# Nanobody variants against a Sulfurospirillum coiled coil domain-containing protein

The target is a coiled coil domain-containing protein from Sulfurospirillum.

Target sequence: MSDKELYIQKIQSEINEWKAQIELFRAKASSATADAKISINNNIKAFEEKVEEGKAKLEELSKSTESTFDSMKKTFETKWEIIKTAIKDTTKKLNA

Starting nanobody, numbered sequentially along the chain: QVQLQESGGGLVQPGGSLRLSCTASESIHSTSIMGWYRQISGKERELVARILGSSGITDYSDSVKGRFTITRDNTKNTVYLQMNSLKRGDTAVYYCNARQYSGYGAENIWGQGTQVTVSS

Predicted structure:
Amino acid sequence: MSDKELYIQKIQSEINEWKAQIELFRAKASSATADAKISINNNIKAFEEKVEEGKAKLEELSKSTESTFDSMKKTFETKWEIIKTAIKDTTKKLNA
Amino acid sequence: QVQLQESGGGLVQPGGSLRLSCTASESIHSTSIMGWYRQISGKERELVARILGSSGITDYSDSVKGRFTITRDNTKNTVYLQMNSLKRGDTAVYYCNARQYSGYGAENIWGQGTQVTVSS
């Protein structure tokens, strides 16, 4: 497996993890009181928006060539760390 | 390719306890959701409890909250359902499920089921 393939597979696995978390947080929202549900749904929406942003960035990286991968990966990683941090913060709010 | 094998079902009196186990034939990714569904005779399969292996986030149906506890041991590829304070309405076939996301959606793997009968 190439370095590109391994890296993309790693990122896809992180996205799949977030999709699974969203599914469970939606179940939490459906059973919440009316007051709590608004806050939970707002945080789920923020989470979903970041996941979609991450998917779009991964799509861009997946179109790289052998000659462009390293440079596109560096640009991707900067944005990816911002996305991961935002999702981590949102996950803390949803678990609190 | 992955197969799920349930065990621990049986006959128990109301108020009794059972512990179900479900072991996967191969390692299941920690990002999967594993859990238990049940089919009460004449009804559709319904959620009982599920757990995300990586974070431990759980989801219980209202009918079992406070009575059932789901746990997962990723090193043994096993998920457990501790069922306490069993009621006659808990009589069902209990199915293990593993749910994994991919780029195009989620895939489900089902066990063959184990019977739980609550009767005096």

All structures and binding effects described here are predicted by computation, and none has been measured.

Variant 1. The nanobody receives T31I in CDR1, where Thr31 rests against target Glu17, and R99K in CDR3, where Arg99 forms a salt bridge with target Glu23. The pair is strongly disfavored by the calculation, so the starting design remains the running best. The variant cannot be placed reliably on the target. Both replacements alter a polar group beside a glutamate, and either could be responsible.

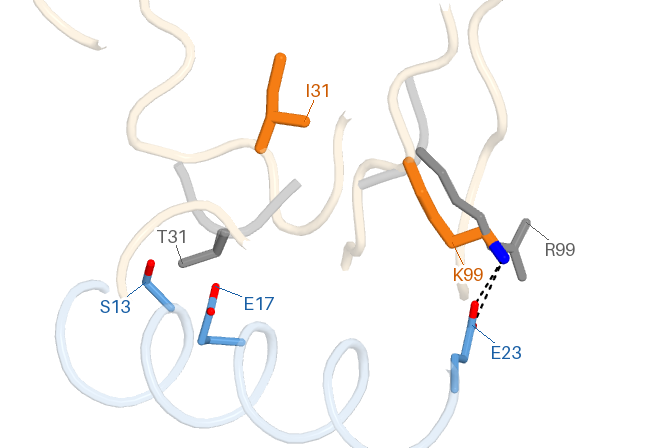
T31I and R99K near target Ser13, Glu17 and Glu23, with old side chains in gray, new ones in orange and target residues in blue. Each close-up shows one of several predicted models, with close polar atoms joined by dashes; the description keeps to bonds found in a majority of the models.

Variant 2. R99K is made alone, changing the CDR3 partner of target Glu23. It scores below the running best, and its pose is uncertain. Lysine keeps the positive charge, so the loss suggests that arginine's reach or its flat, hydrogen-bonding guanidinium group matters here.

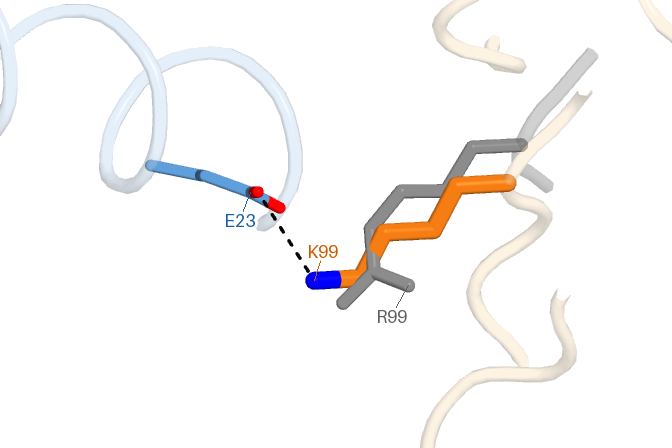
R99K beside target Glu23.

Variant 3. R50K changes a CDR2 arginine that also forms a salt bridge with target Glu23 and lies against Leu24. The modelled interface deteriorates sharply, leaving no dependable binding geometry. Charge is again conserved, which points to the shape and hydrogen-bonding pattern of arginine as the likely advantage.

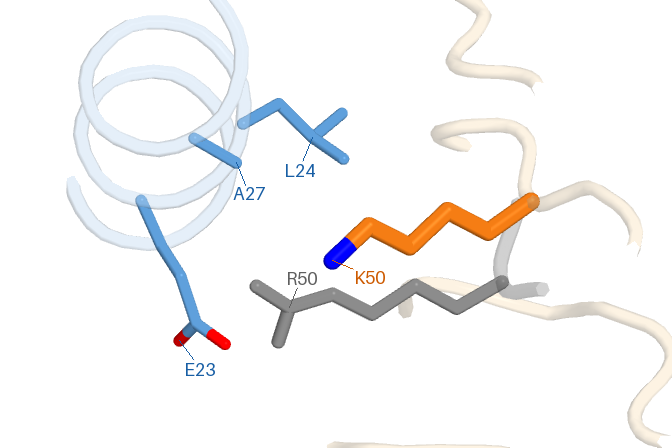
R50K with target Glu23, Leu24 and Ala27.

Variant 4. D59P replaces a CDR2 aspartate that only grazes target Leu24 and Ala27. This is expected to hurt greatly, and the model settles on no clear pose. Such faint contacts do not explain the loss. Proline lacks a backbone NH and restricts the chain, so it may distort this part of the nanobody.

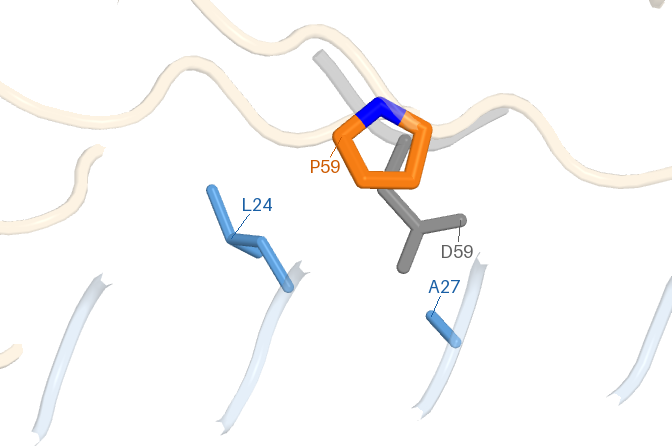
D59P laid onto the earlier design's pose, near target Leu24 and Ala27.

Variant 5. I57W is combined with D59I in CDR2. Ile57 sits against target Gln21, Leu24 and Phe25, while Asp59 is at the fringe near Leu24 and Ala27. The variant is far inferior by the score and has no trustworthy pose. Tryptophan may be too bulky for this patch, although the effect of isoleucine at 59 cannot be separated out.

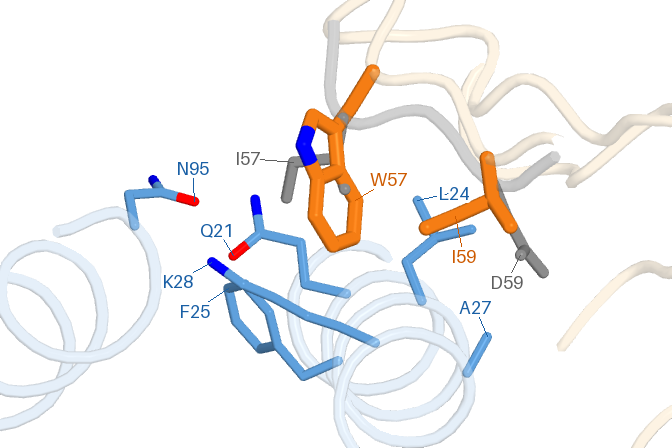
I57W and D59I with target Gln21, Leu24, Phe25, Ala27 and Lys28.

Variant 6. R50S and S54N alter the nanobody's salt bridge to target Glu23 and its hydrogen bond to Glu17, respectively. Together they score far below the running best, with the binding mode unresolved. Serine cannot supply the charge or length of Arg50, a plausible cause, but Asn54 may contribute too.

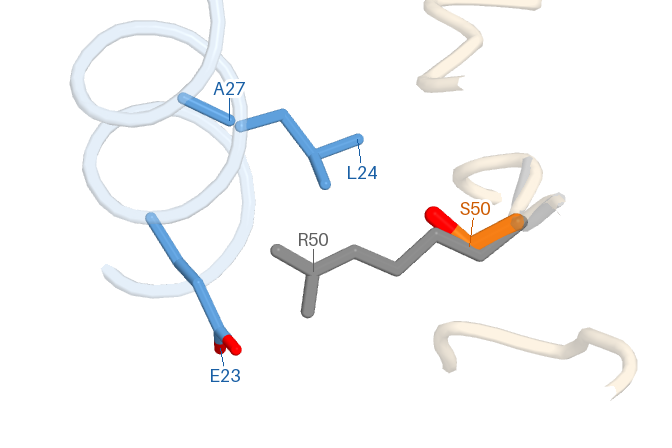
R50S laid onto the earlier design's pose, with target Glu23, Leu24 and Ala27.

Variant 7. S54W exchanges the CDR2 serine that hydrogen-bonds to target Glu17 for tryptophan. The calculation disfavors it and gives no firm placement. A small hydroxyl can approach a carboxylate closely, and an indole ring probably cannot reproduce that geometry.

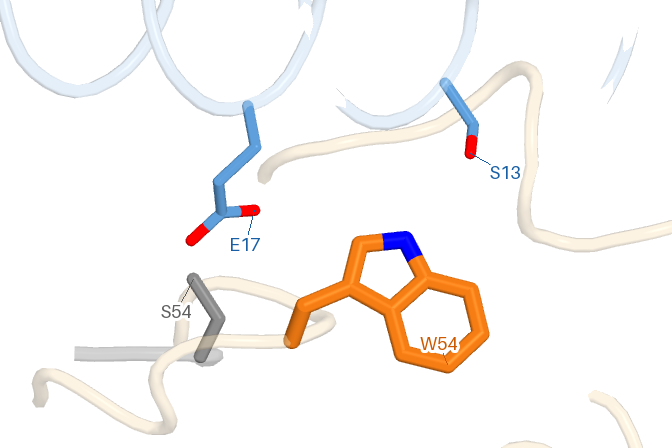
S54W near target Ser13 and Glu17.

Variant 8. H29S shortens a CDR1 side chain that just brushes target Ser13. The modelled interface improves, and this variant becomes the running best. Ser29 makes no consistent contact with the target, so the contacts do not account for the gain. The smaller residue might let the loop settle more comfortably.

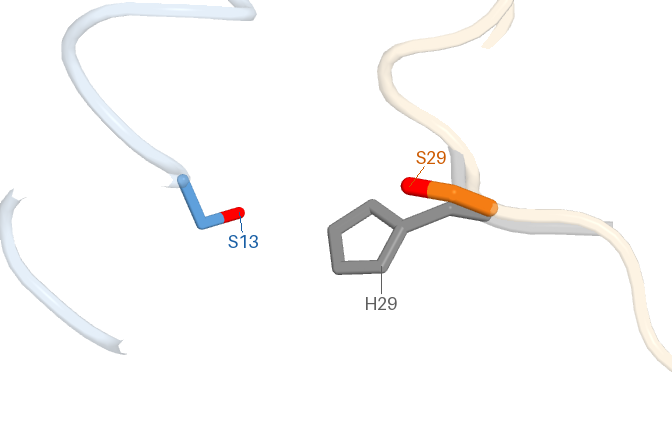
H29S near target Ser13.

Variant 9. L52Y and Y101R are made on the design carrying Ser29. In CDR2, Leu52 now contacts target Ala20, Gln21 and Leu24. In CDR3, Tyr101 lies along target Asn16, Lys19, Ala20 and Glu23, with a hydrogen bond to Glu23 and a backbone hydrogen bond to Asn16. The combination is heavily disfavored, and its position on the target is uncertain. Tyrosine may crowd position 52, or arginine may be a poor substitute for the ring at 101.

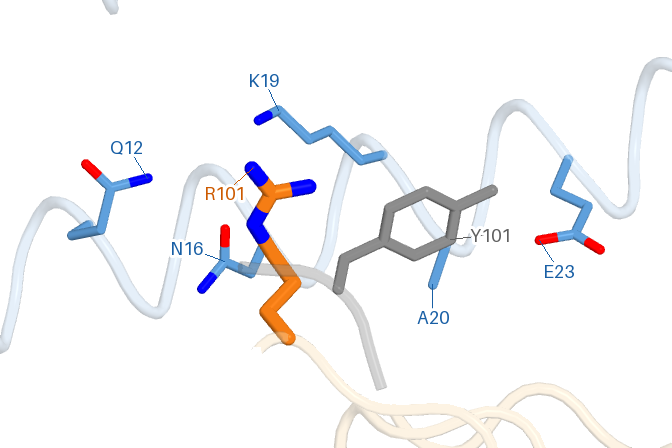
Y101R laid onto the earlier design's pose, with target Asn16, Lys19, Ala20 and Glu23.

Variant 10. T31R changes the nanobody's contact with target Glu17, and R99G changes its salt bridge to Glu23. The result scores far below the running best, without a credible pose. Glycine removes the Arg99 side chain entirely and may loosen CDR3. Any attraction between Arg31 and Glu17 evidently does not rescue the pair.

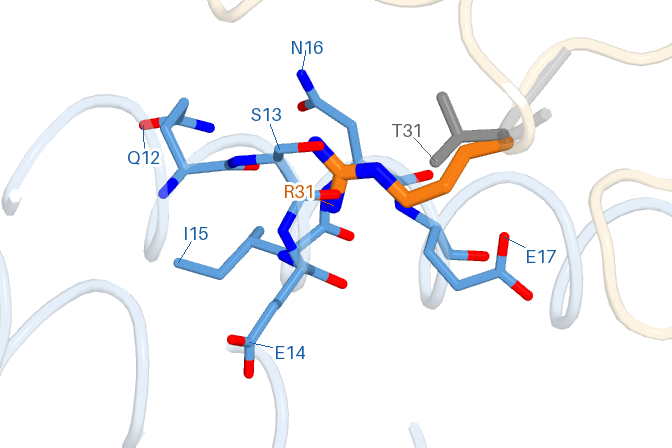
T31R laid onto the earlier design's pose, beside the target stretch from Gln12 to Glu17.

Variant 11. R50H and L52I act on CDR2, where Arg50 meets target Glu23 and Leu24, and Leu52 covers Ala20, Gln21 and Leu24. They are expected to hurt substantially, and no reliable complex emerges. Histidine is shorter than arginine and mostly neutral, so it probably loses the salt bridge. Isoleucine branches closer to the backbone than leucine and could also disturb the fit.

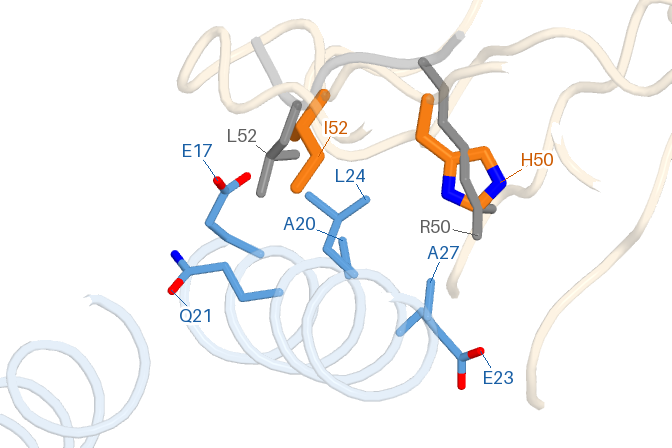
R50H and L52I with target Ala20, Gln21, Glu23 and Leu24.

Variant 12. S54N is paired with Y101A, changing the hydrogen-bond partner of target Glu17 and the ring that spans Asn16 to Glu23. The modelled interface deteriorates severely, and the pose is undetermined. Alanine gives up both a broad contact surface and a hydroxyl, which could explain the result, though Asn54 is not tested alone.

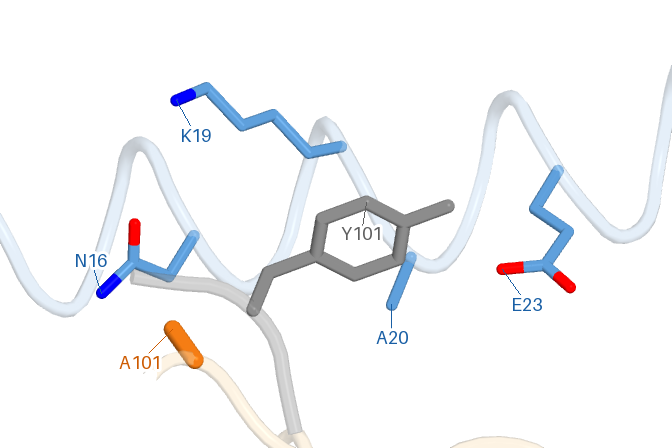
Y101A laid onto the earlier design's pose, with target Asn16, Lys19, Ala20 and Glu23.

Variant 13. S54Y puts tyrosine in place of the serine bonded to target Glu17. By the score it is much inferior to the running best, and it lacks a convincing pose. Tyrosine retains a hydroxyl but holds it much farther from the backbone. Together with S54W, this suggests that the site suits a small side chain.

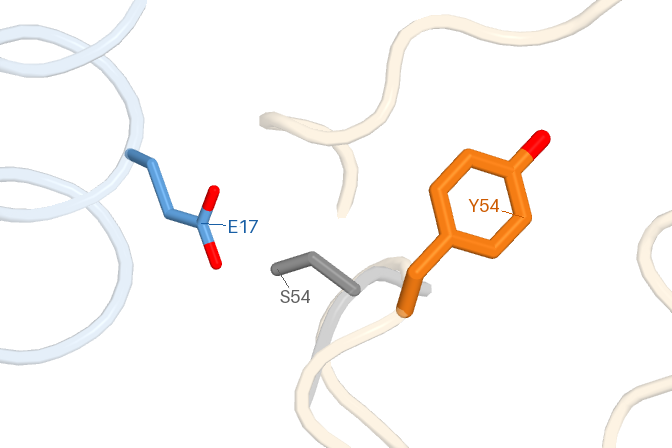
S54Y beside target Glu17.

Variant 14. S54M and I57L change the CDR2 residues facing target Glu17 and the patch of Gln21, Leu24 and Phe25. The calculation strongly disfavors the pair and cannot position it with confidence. Methionine is longer than serine and has no hydroxyl to offer Glu17. That makes it the likelier cause, but the replacements are not separated.

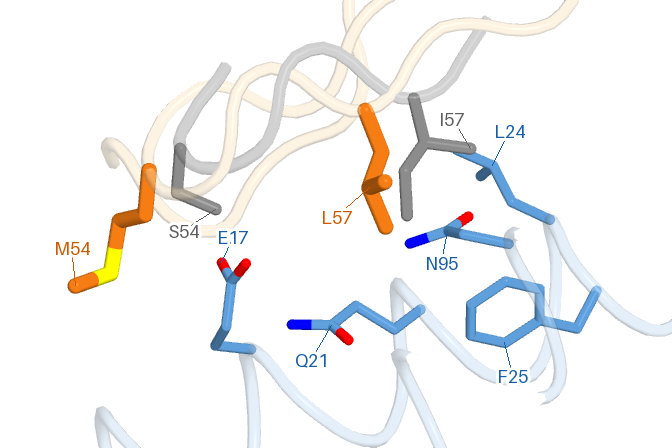
S54M and I57L with target Glu17, Gln21, Leu24 and Phe25.

Variant 15. I33D changes a CDR1 residue that contacts target Ala20, Glu23 and Leu24, while Y101D changes the tyrosine running from Asn16 to Glu23. The variant scores far below the running best, with no well-defined pose. Both replacements trade nonpolar surface for negative charge near Glu23, so lost packing and repulsion are both plausible.

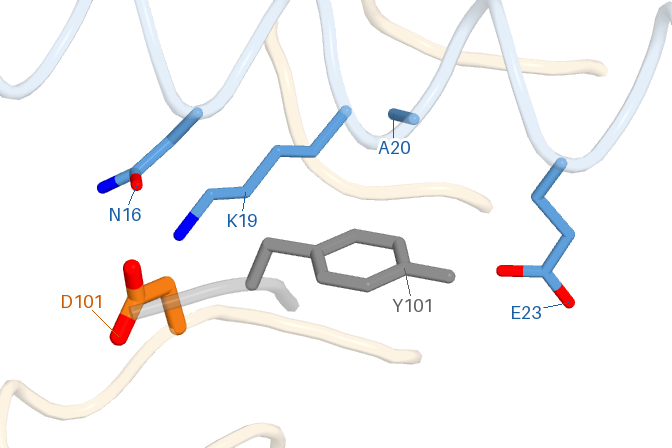
Y101D laid onto the earlier design's pose, with target Asn16, Lys19, Ala20 and Glu23.

Variant 16. I57L is combined with D59N, at the CDR2 positions that contact target Gln21, Leu24 and Phe25 and skim Leu24 and Ala27, respectively. The pair is favored by the calculation and joins Ser29 in the running best. Leu57 contacts Gln21 and Phe25, while Asn59 rests against Leu24 and hydrogen-bonds to its backbone. Nanobody Thr58 gains a backbone hydrogen bond to target Lys28. Nanobody Arg50 shifts its packing from Leu24 to Glu23, which Ile33 no longer touches. Unlike aspartate, asparagine can donate a side-chain hydrogen bond to a backbone carbonyl. This may help seat CDR2, although neither replacement can take sole credit.

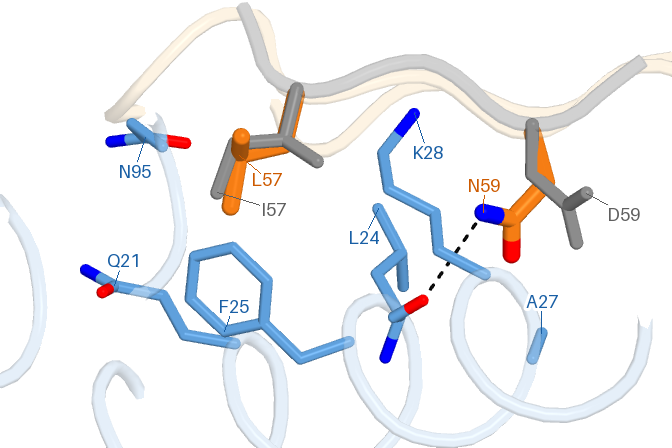
I57L and D59N with target Gln21, Leu24, Phe25, Ala27 and Lys28.

Variant 17. Y101S is made alone on the updated design, replacing the tyrosine that contacts target Asn16, Lys19, Ala20 and Glu23. It is expected to hurt badly, and the binding mode becomes unclear. Serine keeps a hydroxyl, so the ring probably matters both for covering the helix and for carrying that hydroxyl to Glu23.

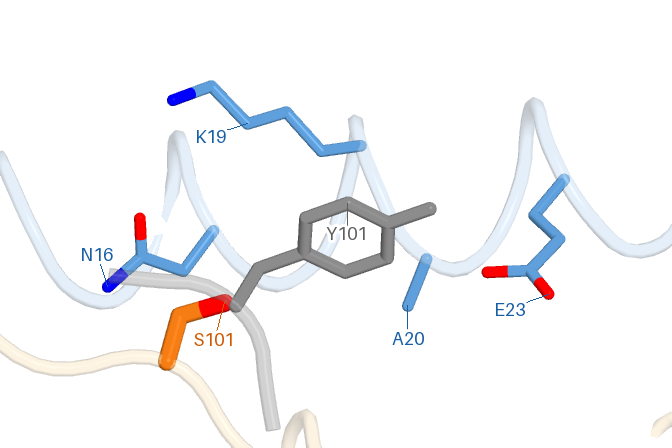
Y101S laid onto the earlier design's pose, with target Asn16, Lys19, Ala20 and Glu23.

Variant 18. S102R and G103S alter CDR3, where the Ser102 backbone hydrogen-bonds to target Lys19 and Gly103 lightly touches Gln12 and Asn16. This variant is superior by the score, and both replacements enter the running best. Arg102 preserves the backbone bond without forming a salt bridge, and Ser103 adds only a faint contact with Lys19. These contacts leave the gain largely unexplained, though replacing glycine may steady the loop.

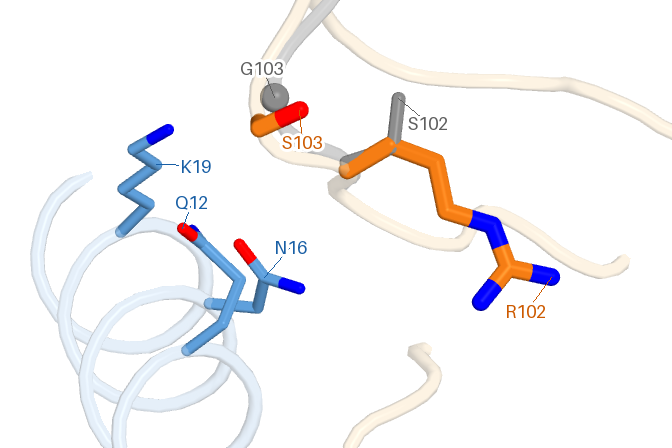
S102R and G103S near target Gln12, Asn16 and Lys19.

Variant 19. R50K and N59D change the CDR2 salt bridge to target Glu23 and the asparagine bonded to the backbone of Leu24. The variant scores below the running best and is not kept. Lys50 still forms the salt bridge and touches Leu24, whereas Asp59 loses its hydrogen bond and rests against Ala27. Nanobody Ile33 regains contact with Glu23 and Leu52 with Leu24, while Arg99 loses its packing against Glu23. The missing hydrogen bond and the rearrangement around Glu23 may both contribute.

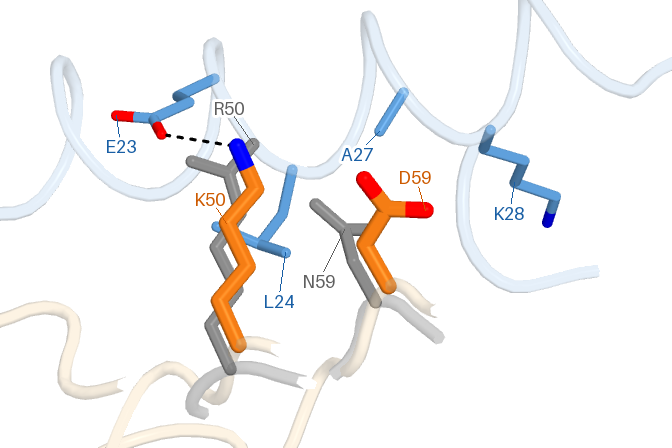
R50K and N59D with target Glu23, Leu24, Ala27 and Lys28.

The best design overall is variant 18, which carries H29S, I57L, D59N, S102R and G103S. It scores far above the starting nanobody, and its interface is predicted with moderate confidence.

Final sequence: QVQLQESGGGLVQPGGSLRLSCTASESISSTSIMGWYRQISGKERELVARILGSSGLTNYSDSVKGRFTITRDNTKNTVYLQMNSLKRGDTAVYYCNARQYRSYGAENIWGQGTQVTVSS

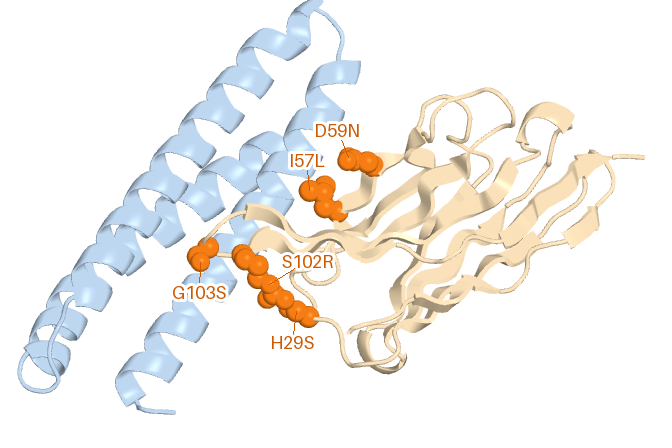
The final complex, with the target in pale blue, the nanobody in pale orange and the side chains that differ from the start as orange spheres.

The predictions favor a binder that follows the target's helical face from Asn16 to Lys28. Target Glu23 is the polar center, met by nanobody Arg50, Arg99 and Tyr101. Arginine is preferred even to lysine at 50 and 99, and position 101 appears to need tyrosine's ring as well as its hydroxyl. Near target Glu17, the favored arrangement has a small hydrogen-bonding serine at 54, with Thr31 alongside.

The nonpolar part of the site is covered by medium-sized aliphatic residues. In the final model, nanobody Ile33 meets target Ala20 and Leu24, Leu52 meets Ala20 and Gln21, and Leu57 meets Leu24, Phe25 and Lys28. Nanobody Asn59 offers a neutral hydrogen-bond donor to the backbone of Leu24, while the backbones of Thr58, Tyr101 and Arg102 bond to target Lys28, Asn16 and Lys19, respectively.

The calculations argue against aromatic rings at 54, proline at 59 and shortening the side chains that reach Glu23. Large rings at 52 or 57 and acidic residues at 33 or 101 also fare poorly, though only tested in combinations. The predicted gains come from the edges of the interface, with its central residues left intact.